# A nanobody against a Methanosarcina PKD domain-containing protein

The target is a PKD domain-containing protein from Methanosarcina, possibly a single domain of it: APLTVTFKDNSSGSPTAWNWSFGDGAYSNEKYPKHTYTAPGSYTISLTASNAAGSNTLIKNNYIVVTNA

The starting nanobody, numbered sequentially along its chain, is: QVQLVESGGGLVQAGDSLRLSCAASGRIDDDLLFAWFRQAPGKEREFVAAIWWDSDVTYYADSVRGRFTISKDNAKNTVNLRMNSLKSEDTAIYYCAAVRVDFAVRFYDPRAYAYWGQGTQVTVSS

Predicted starting complex, target first:
């Protein structure tokens, strides 16, 4: 801590909308969000990517692990 | 696989500007994040700036924000670093680096990057 990370959606299907959950109560609609974790912990990340045809949700359980500096 | 070759380093005076270039070859895809790192004598490599290959989204270390600009030219497969208002503290070997990002990356950490150039020396005299 703190840990700064940027994220990338590698979904097929040419998404036009993104909903990121960083597991610490923060969210983003950006394609390439940057997020800083300020506390130690293991954080589950979810991403819902959408286009006109529908949406898909990816969950990465305890994907980001932040330790003490 | 990705090969990176830096150029543009040299000896300059404090206050001068310099432009570094990183020529990329091999499989250059939209999943790449490119970065510049630098290493001064006796110090660890430190993050300078990064740019996504498929967008204009950039990141900068606080020590260079407002003075350095990272940019890219997708047609020429190059990533560039314009360095203005150079200080003696900017003296270092500057490295171009890249990584294919699957989901997330600690972009300031040199250990996250898979591809590295050989480096180009920048020396700023007072």
């Amino acid at each position: 801590a703190p840990l700064t990370v940027t994220f990338k959606d590698n979904s097929s299907g040419s998404p036009t909308a993104w909903n990121w959950s960083f597991g610490d109560g923060a969210y983003s609609n950006e394609k390439y969000p940057k997020h800083t974790y300020t506390a130690p912990g293991s954080y589950t990340i979810s991403l819902t990517a959408s286009n006109a045809a529908g949406s898909n949700t990816l969950i990465k359980n305890n994907y980001i692990v932040v330790t003490n500096a | 696989q990705v090969q990176l070759v830096e150029s543009g380093g040299g000896l300059v005076q404090a206050g001068d500007s310099l432009r570094l270039s990183c020529a990329a070859s091999g499989r250059i895809d939209d999943d790449l994040l490119f970065a510049w790192f630098r290493q001064a004598p006796g110090k660890e490599r430190e993050f300078v700036a990064a740019i996504w290959w498929d967008s204009d989204v950039t990141y900068y270390a606080d020590s260079v924000r407002g003075r350095f600009t990272i940019s890219k030219d997708n047609a020429k497969n190059t990533v560039n670093l314009r360095m203005n208002s150079l200080k003696s503290e900017d003296t270092a070997i500057y490295y171009c680096a890249a990584v294919r990002v699957d989901f997330a990356v600690r972009f300031y950490d040199p250990r996250a990057y898979a591809y590295w150039g050989q480096g180009t020396q920048v020396t700023v005299s007072s």

All structures and binding outcomes here are computed predictions, and none has been measured in an assay.

## Step 1: D102S and F103Y

The D102S/F103Y variant's predicted grip is looser than that of the starting design, which remains the reference. In the reference's CDR3 loop, Asp102 hydrogen-bonds through its backbone to target Asn10, while Phe103 nestles among target Phe7, Trp20, Ile45, Leu58, Lys60 and Tyr63. This largely hydrophobic pocket may resist an added hydroxyl, but the variant cannot be placed reliably, and the swaps are not separated.

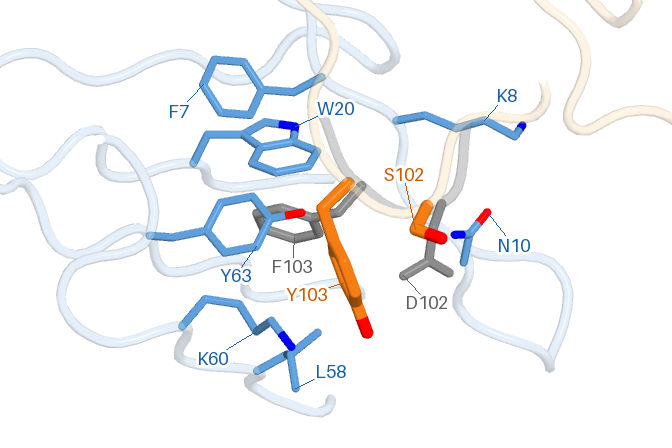
F103Y and D102S near target Phe7, Asn10, Trp20 and Tyr63, with old side chains gray, new ones orange and target residues blue. These views use one predicted model apiece and draw its polar contacts as dashes; a bond that most other predictions lack is treated as absent in the text.

## Step 2: D102E and Y108W

With D102E and Y108W in place, the binder is expected to bind about as well, and the reference stands. Glu102 keeps the backbone bond to target Asn10. In CDR3, Tyr108 rests on target Thr4; the larger tryptophan also reaches Leu3 and hydrogen-bonds to the Thr4 backbone, without evident benefit.

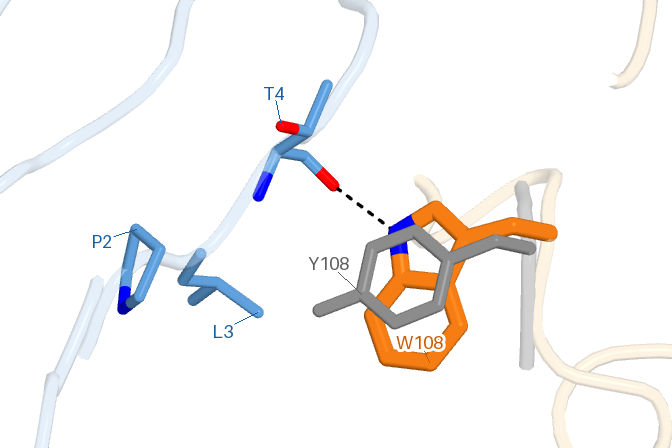
Y108W beside target Pro2, Leu3 and Thr4.

## Step 3: F107K and Y108D

Predicted binding deteriorates after F107K and Y108D, and both are dropped. The reference's Phe107 covers target Thr4, Val5, Thr6 and Lys34, with Tyr108 alongside. The variant has no dependable modelled position. Replacing both rings with charges probably sacrifices nonpolar cover and may set Lys107 against the target's Lys34.

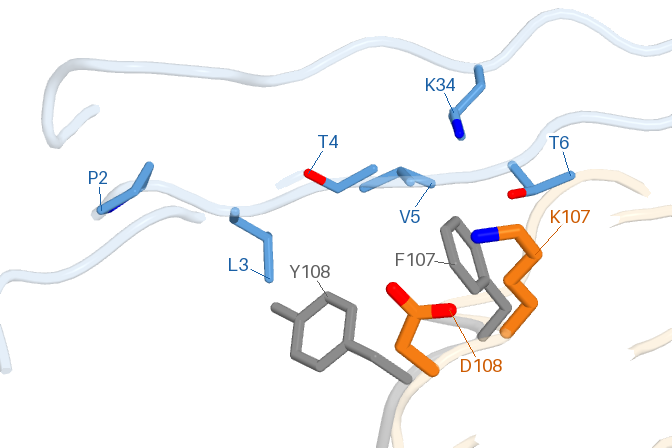
F107K and Y108D with target Thr4, Val5, Thr6 and Lys34.

## Step 4: R106Q

The R106Q variant's modelled grip is no tighter or looser, so the reference is unchanged. Glutamine leans on target Leu3 just as arginine does. The positive charge at this CDR3 position appears dispensable, as suits a hydrocarbon partner.

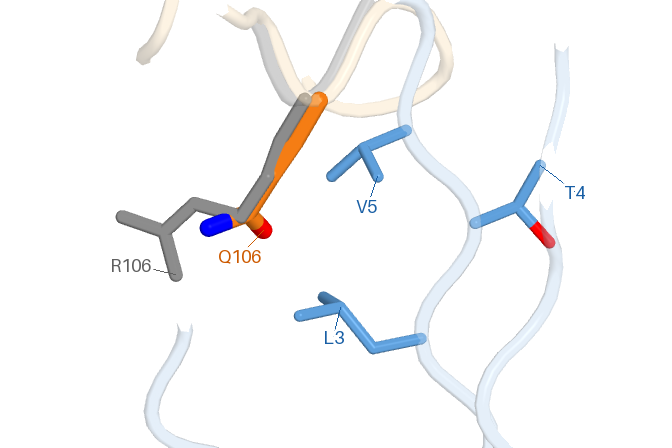
R106Q near target Leu3, Thr4 and Val5.

## Step 5: D102S

With D102S alone, the binder is predicted to bind much the same, and the swap is not retained. Serine preserves the bond to target Asn10, which uses the binder's backbone and needs no carboxylate. This points to F103Y as the likelier liability in step 1.

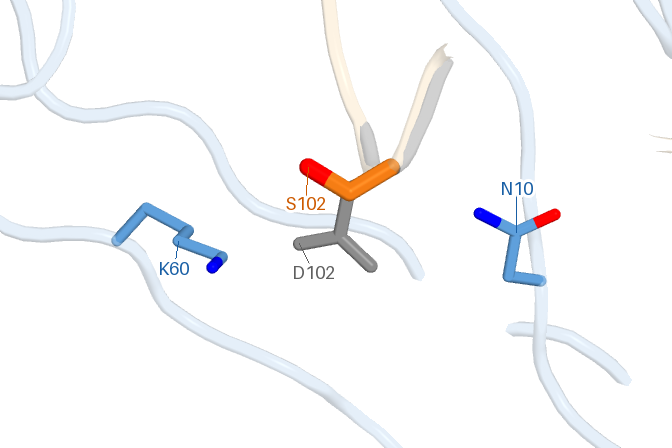
D102S with target Asn10 and Lys60.

## Step 6: R106P and A114S

Computed binding improves after R106P and A114S, and this variant becomes the reference. Proline keeps arginine's contact with target Leu3, while CDR3 position 114 makes no lasting target contact as alanine or serine. The contacts do not explain the gain. Proline may steady the loop by restricting its backbone, but neither swap is tested alone.

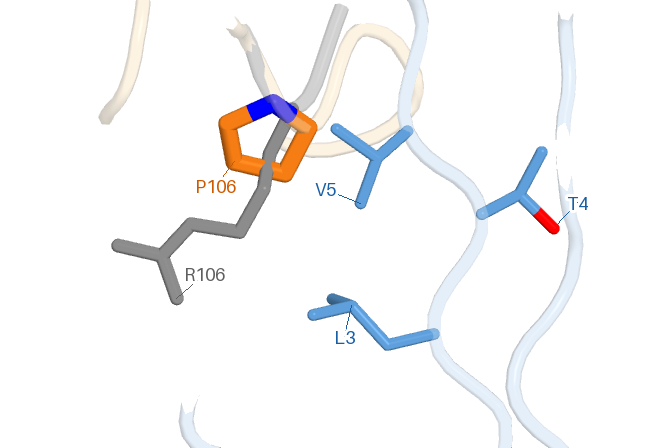
R106P beside target Leu3, Thr4 and Val5.

## Step 7: W52F and D102T

The W52F/D102T variant's predicted grip is looser, and the reference stays. In CDR2, Phe52 meets the same target residues as tryptophan: Thr6, Lys8 and Tyr32. Thr102 retains the backbone bond to target Asn10. The smaller ring may cover its patch less fully, though the unchanged contacts cannot assign the loss.

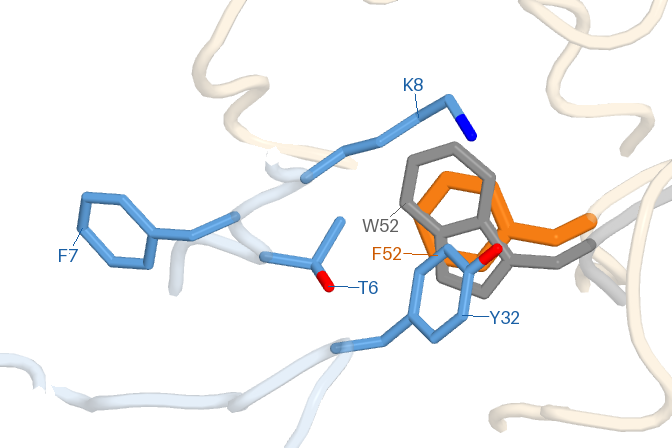
W52F with target Thr6, Phe7, Lys8 and Tyr32.

## Step 8: F103R and Y108T

With F103R and Y108T in place, the binder is expected to bind worse, so neither is kept. Arg103 preserves the backbone pairing with target Lys8 but loses Phe7, Trp20 and Ile45, and brings its positive charge close to Lys60. Thr108 only grazes target Thr4. The binder's Val101 also loses its backbone bond to target Asn10, and new bonds from binder Asp102 and Phe107 do not compensate. A poorly filled pocket and charge repulsion are plausible causes.

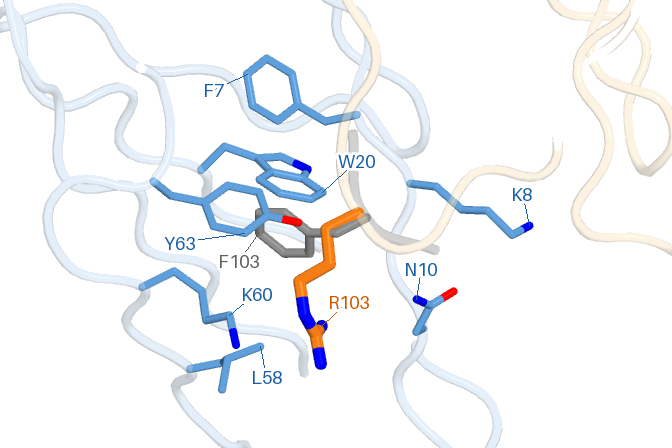
F103R among target Phe7, Trp20, Leu58, Lys60 and Tyr63.

## Step 9: F107L

Predicted binding improves after F107L, which joins the reference. Leucine gives up phenylalanine's contact with target Val5, keeps Thr4, Thr6 and Lys34, and forms a main-chain hydrogen bond with Thr4. A smaller hydrophobic side chain may let the loop settle against the target strand. The bond is not unique to leucine, however, since Phe107 makes it in step 8.

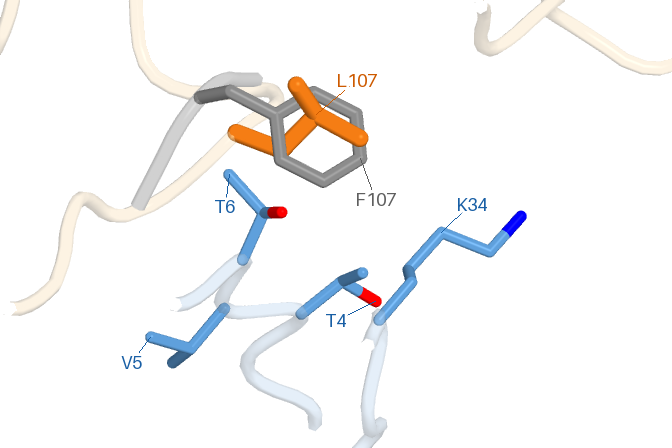
F107L against target Thr4, Val5, Thr6 and Lys34.

## Step 10: S55A and Y59F

The S55A/Y59F variant's modelled grip is tighter, making it the new reference. Both swaps remove CDR2 hydroxyls. Ala55 lies against target Tyr32 as serine does. Phe59 still covers target Thr6 and Lys34 but forfeits tyrosine's hydrogen bonds to Thr6 and the Tyr32 backbone.

The binder's Trp52 now bonds to target Thr6, while binder Val101 and Leu107 ease away from target Lys8 and Thr6, respectively. Burying fewer polar groups while Thr6 still has a partner may be favorable, but the credit belongs to the pair.

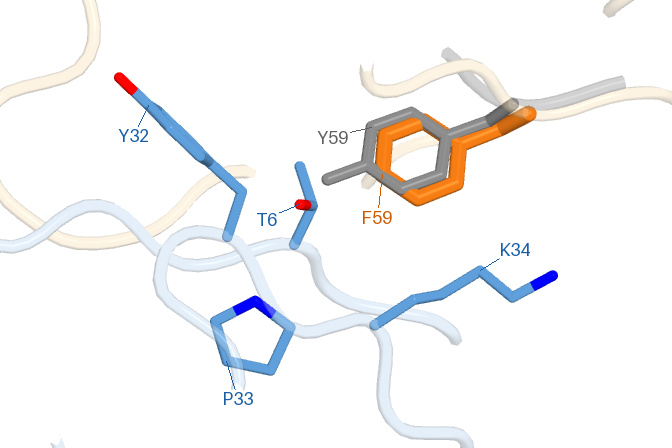
Y59F near target Thr6, Tyr32, Pro33 and Lys34.

## Step 11: D54N and A104T

With D54N and A104T in place, the binder is predicted to bind far worse, and both are discarded. In CDR2, Asp54 forms a salt bridge with target Lys8 and a hydrogen bond with Tyr32; neutral asparagine loses both. In CDR3, Thr104 keeps alanine's contact with target Phe7, reaches Tyr63 and Ile64, and bonds to the Thr6 backbone.

Meanwhile, binder Asp30 and Trp52 lose their bonds to target Lys8 and Thr6, and binder Phe103 leaves target Leu58. The missing salt bridge is a likely cause, although threonine's bulk could also displace the loop.

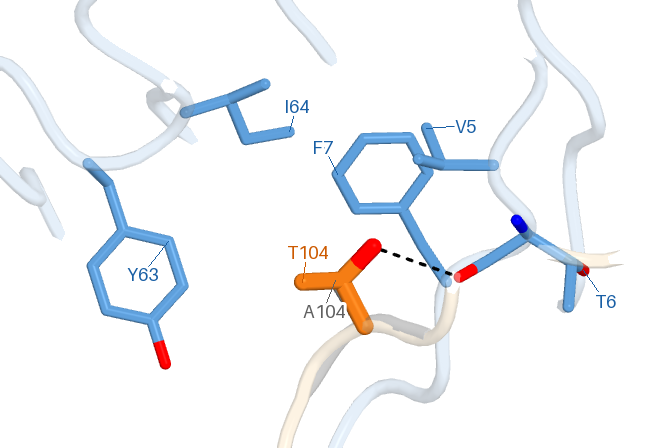
A104T with target Thr6, Phe7, Tyr63 and Ile64.

## Step 12: D30S

Computed binding remains comparable after D30S, leaving the reference in place. In CDR1, Asp30 hydrogen-bonds through its backbone to target Lys8, which serine merely brushes. The binder's Asp54 also stops packing against target Tyr32. Both contacts appear to contribute little.

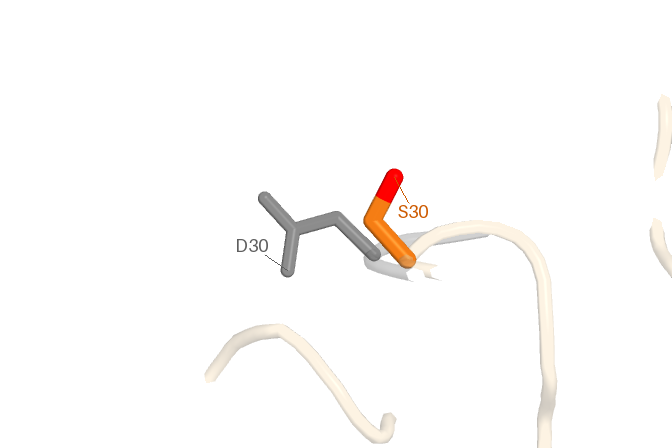
D30S, with no target residue near enough to be drawn.

## Step 13: V101E and V105H

The V101E/V105H variant's predicted grip is far looser, and the reference holds. Glu101, like the valine it replaces, has only glancing contact with target Lys8 and forms no salt bridge. His105 keeps valine's backbone pairing with target Thr6.

The losses lie elsewhere: binder Phe103 leaves target Phe7, binder Asp102 loses its side-chain bond to target Asn10, and binder Asp54 no longer rests on target Tyr32. The valines may help shape CDR3, though either swap could be responsible.

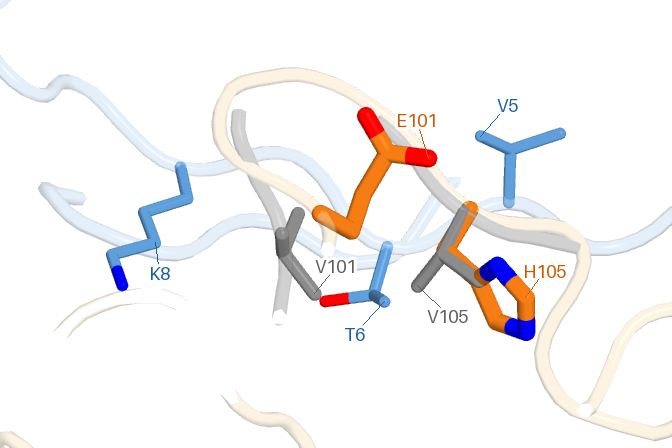
V105H and V101E near target Val5, Thr6 and Lys8.

## Step 14: D31E and F103L

With D31E and F103L in place, the binder is expected to bind about equally, and the reference is retained. CDR1 residue 31 stays at the fringe, near target Lys8. Leu103 keeps the backbone pairing with Lys8 and touches target Trp20, Lys60 and Tyr63, but not Phe7, Ile45 or Leu58. The binder's Asp102 loses its side-chain bond to target Asn10. Unlike arginine, leucine is nonpolar and still reaches Trp20, which may explain why a partly filled pocket suffices here.

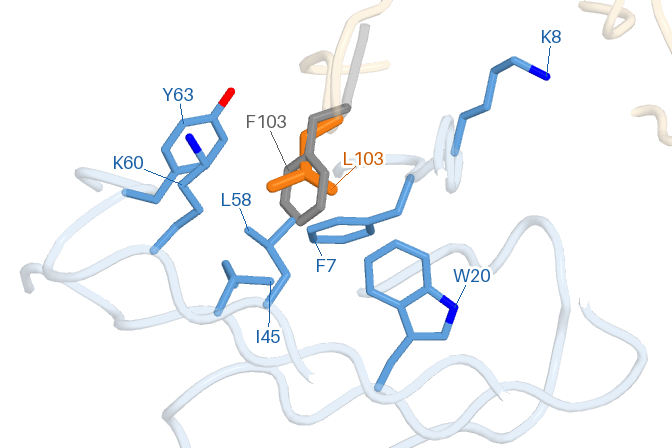
F103L among target Phe7, Trp20, Ile45, Leu58, Lys60 and Tyr63.

## Step 15: F103Y and L107P

Predicted binding deteriorates sharply after F103Y and L107P, and neither is carried forward. Tyr103 still pairs with the target's Lys8 backbone, but of the pocket it retains only Leu58 and Lys60. Pro107 shifts from target Thr4 and Lys34 to Val5 and Thr6, losing the main-chain bond to Thr4, consistent with proline's lack of an amide hydrogen. New contacts from binder Asp102 and Ala104 to target Tyr63 do not make up the difference. Both swaps probably disturb the loop's seating.

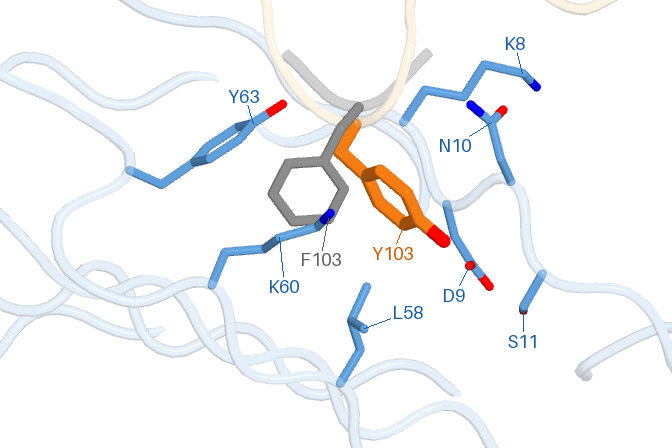
F103Y near target Lys8, Asn10, Leu58, Lys60 and Tyr63.

## Step 16: W52F

The W52F variant's modelled grip is looser, so tryptophan stays. Phenylalanine still touches target Thr6, Lys8 and Tyr32, but misses Phe7 and lacks the ring NH that bonds to Thr6. Binder Asp30 and Asp102 also lose hydrogen bonds, and binder Leu107 stops packing on target Thr4. Because W52F also accompanies a loss in step 7, before the Thr6 bond appears, ring size probably matters too.

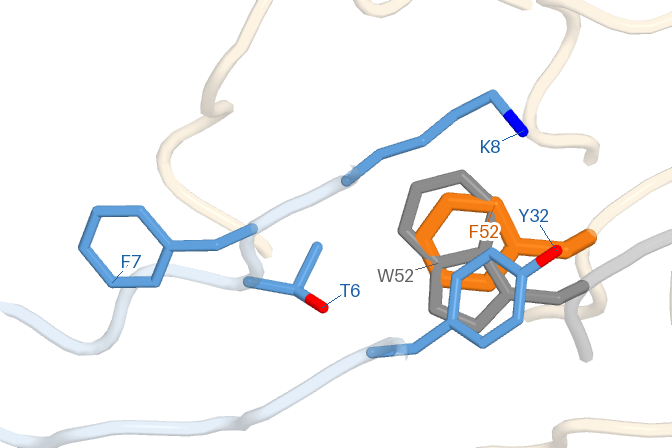
W52F beside target Thr6, Phe7, Lys8 and Tyr32.

## The resulting design

The best design is the reference from step 10, carrying S55A, Y59F, R106P, F107L and A114S. It is predicted to bind far better than the start, with moderate confidence in the modelled interface.

Its sequence is: QVQLVESGGGLVQAGDSLRLSCAASGRIDDDLLFAWFRQAPGKEREFVAAIWWDADVTFYADSVRGRFTISKDNAKNTVNLRMNSLKSEDTAIYYCAAVRVDFAVPLYDPRAYSYWGQGTQVTVSS

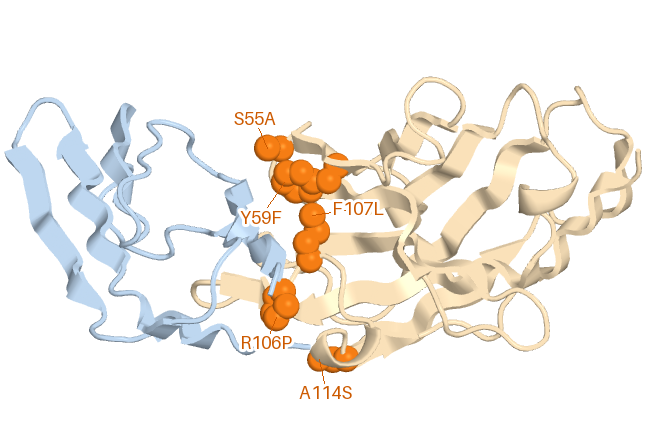
The whole final complex, with the target pale blue, the binder pale orange and side chains that differ from the start as orange spheres.

## What the target asks of a binder

The predictions favor a CDR3 whose backbone pairs, at positions 103, 105 and 107, with target Lys8, Thr6 and Thr4. Binder position 103 suits a hydrophobic side chain for the pocket around target Trp20: phenylalanine fills it, and leucine appears tolerable. Leucine is preferred at binder position 107. Proline at 106 with serine at 114 is favored as a pair, while 30 and 102 accept serine.

In CDR2, the predictions favor tryptophan at 52 over target Thr6 and Lys8, aspartate at 54 facing Lys8 and Tyr32, and alanine at 55 together with phenylalanine at 59.

They argue against phenylalanine at binder position 52. On the evidence of paired swaps, they also discourage tyrosine or arginine at 103, proline at 107, charges at 107 and 108, neutralizing 54 while enlarging 104, and larger polar replacements for the valines at 101 and 105.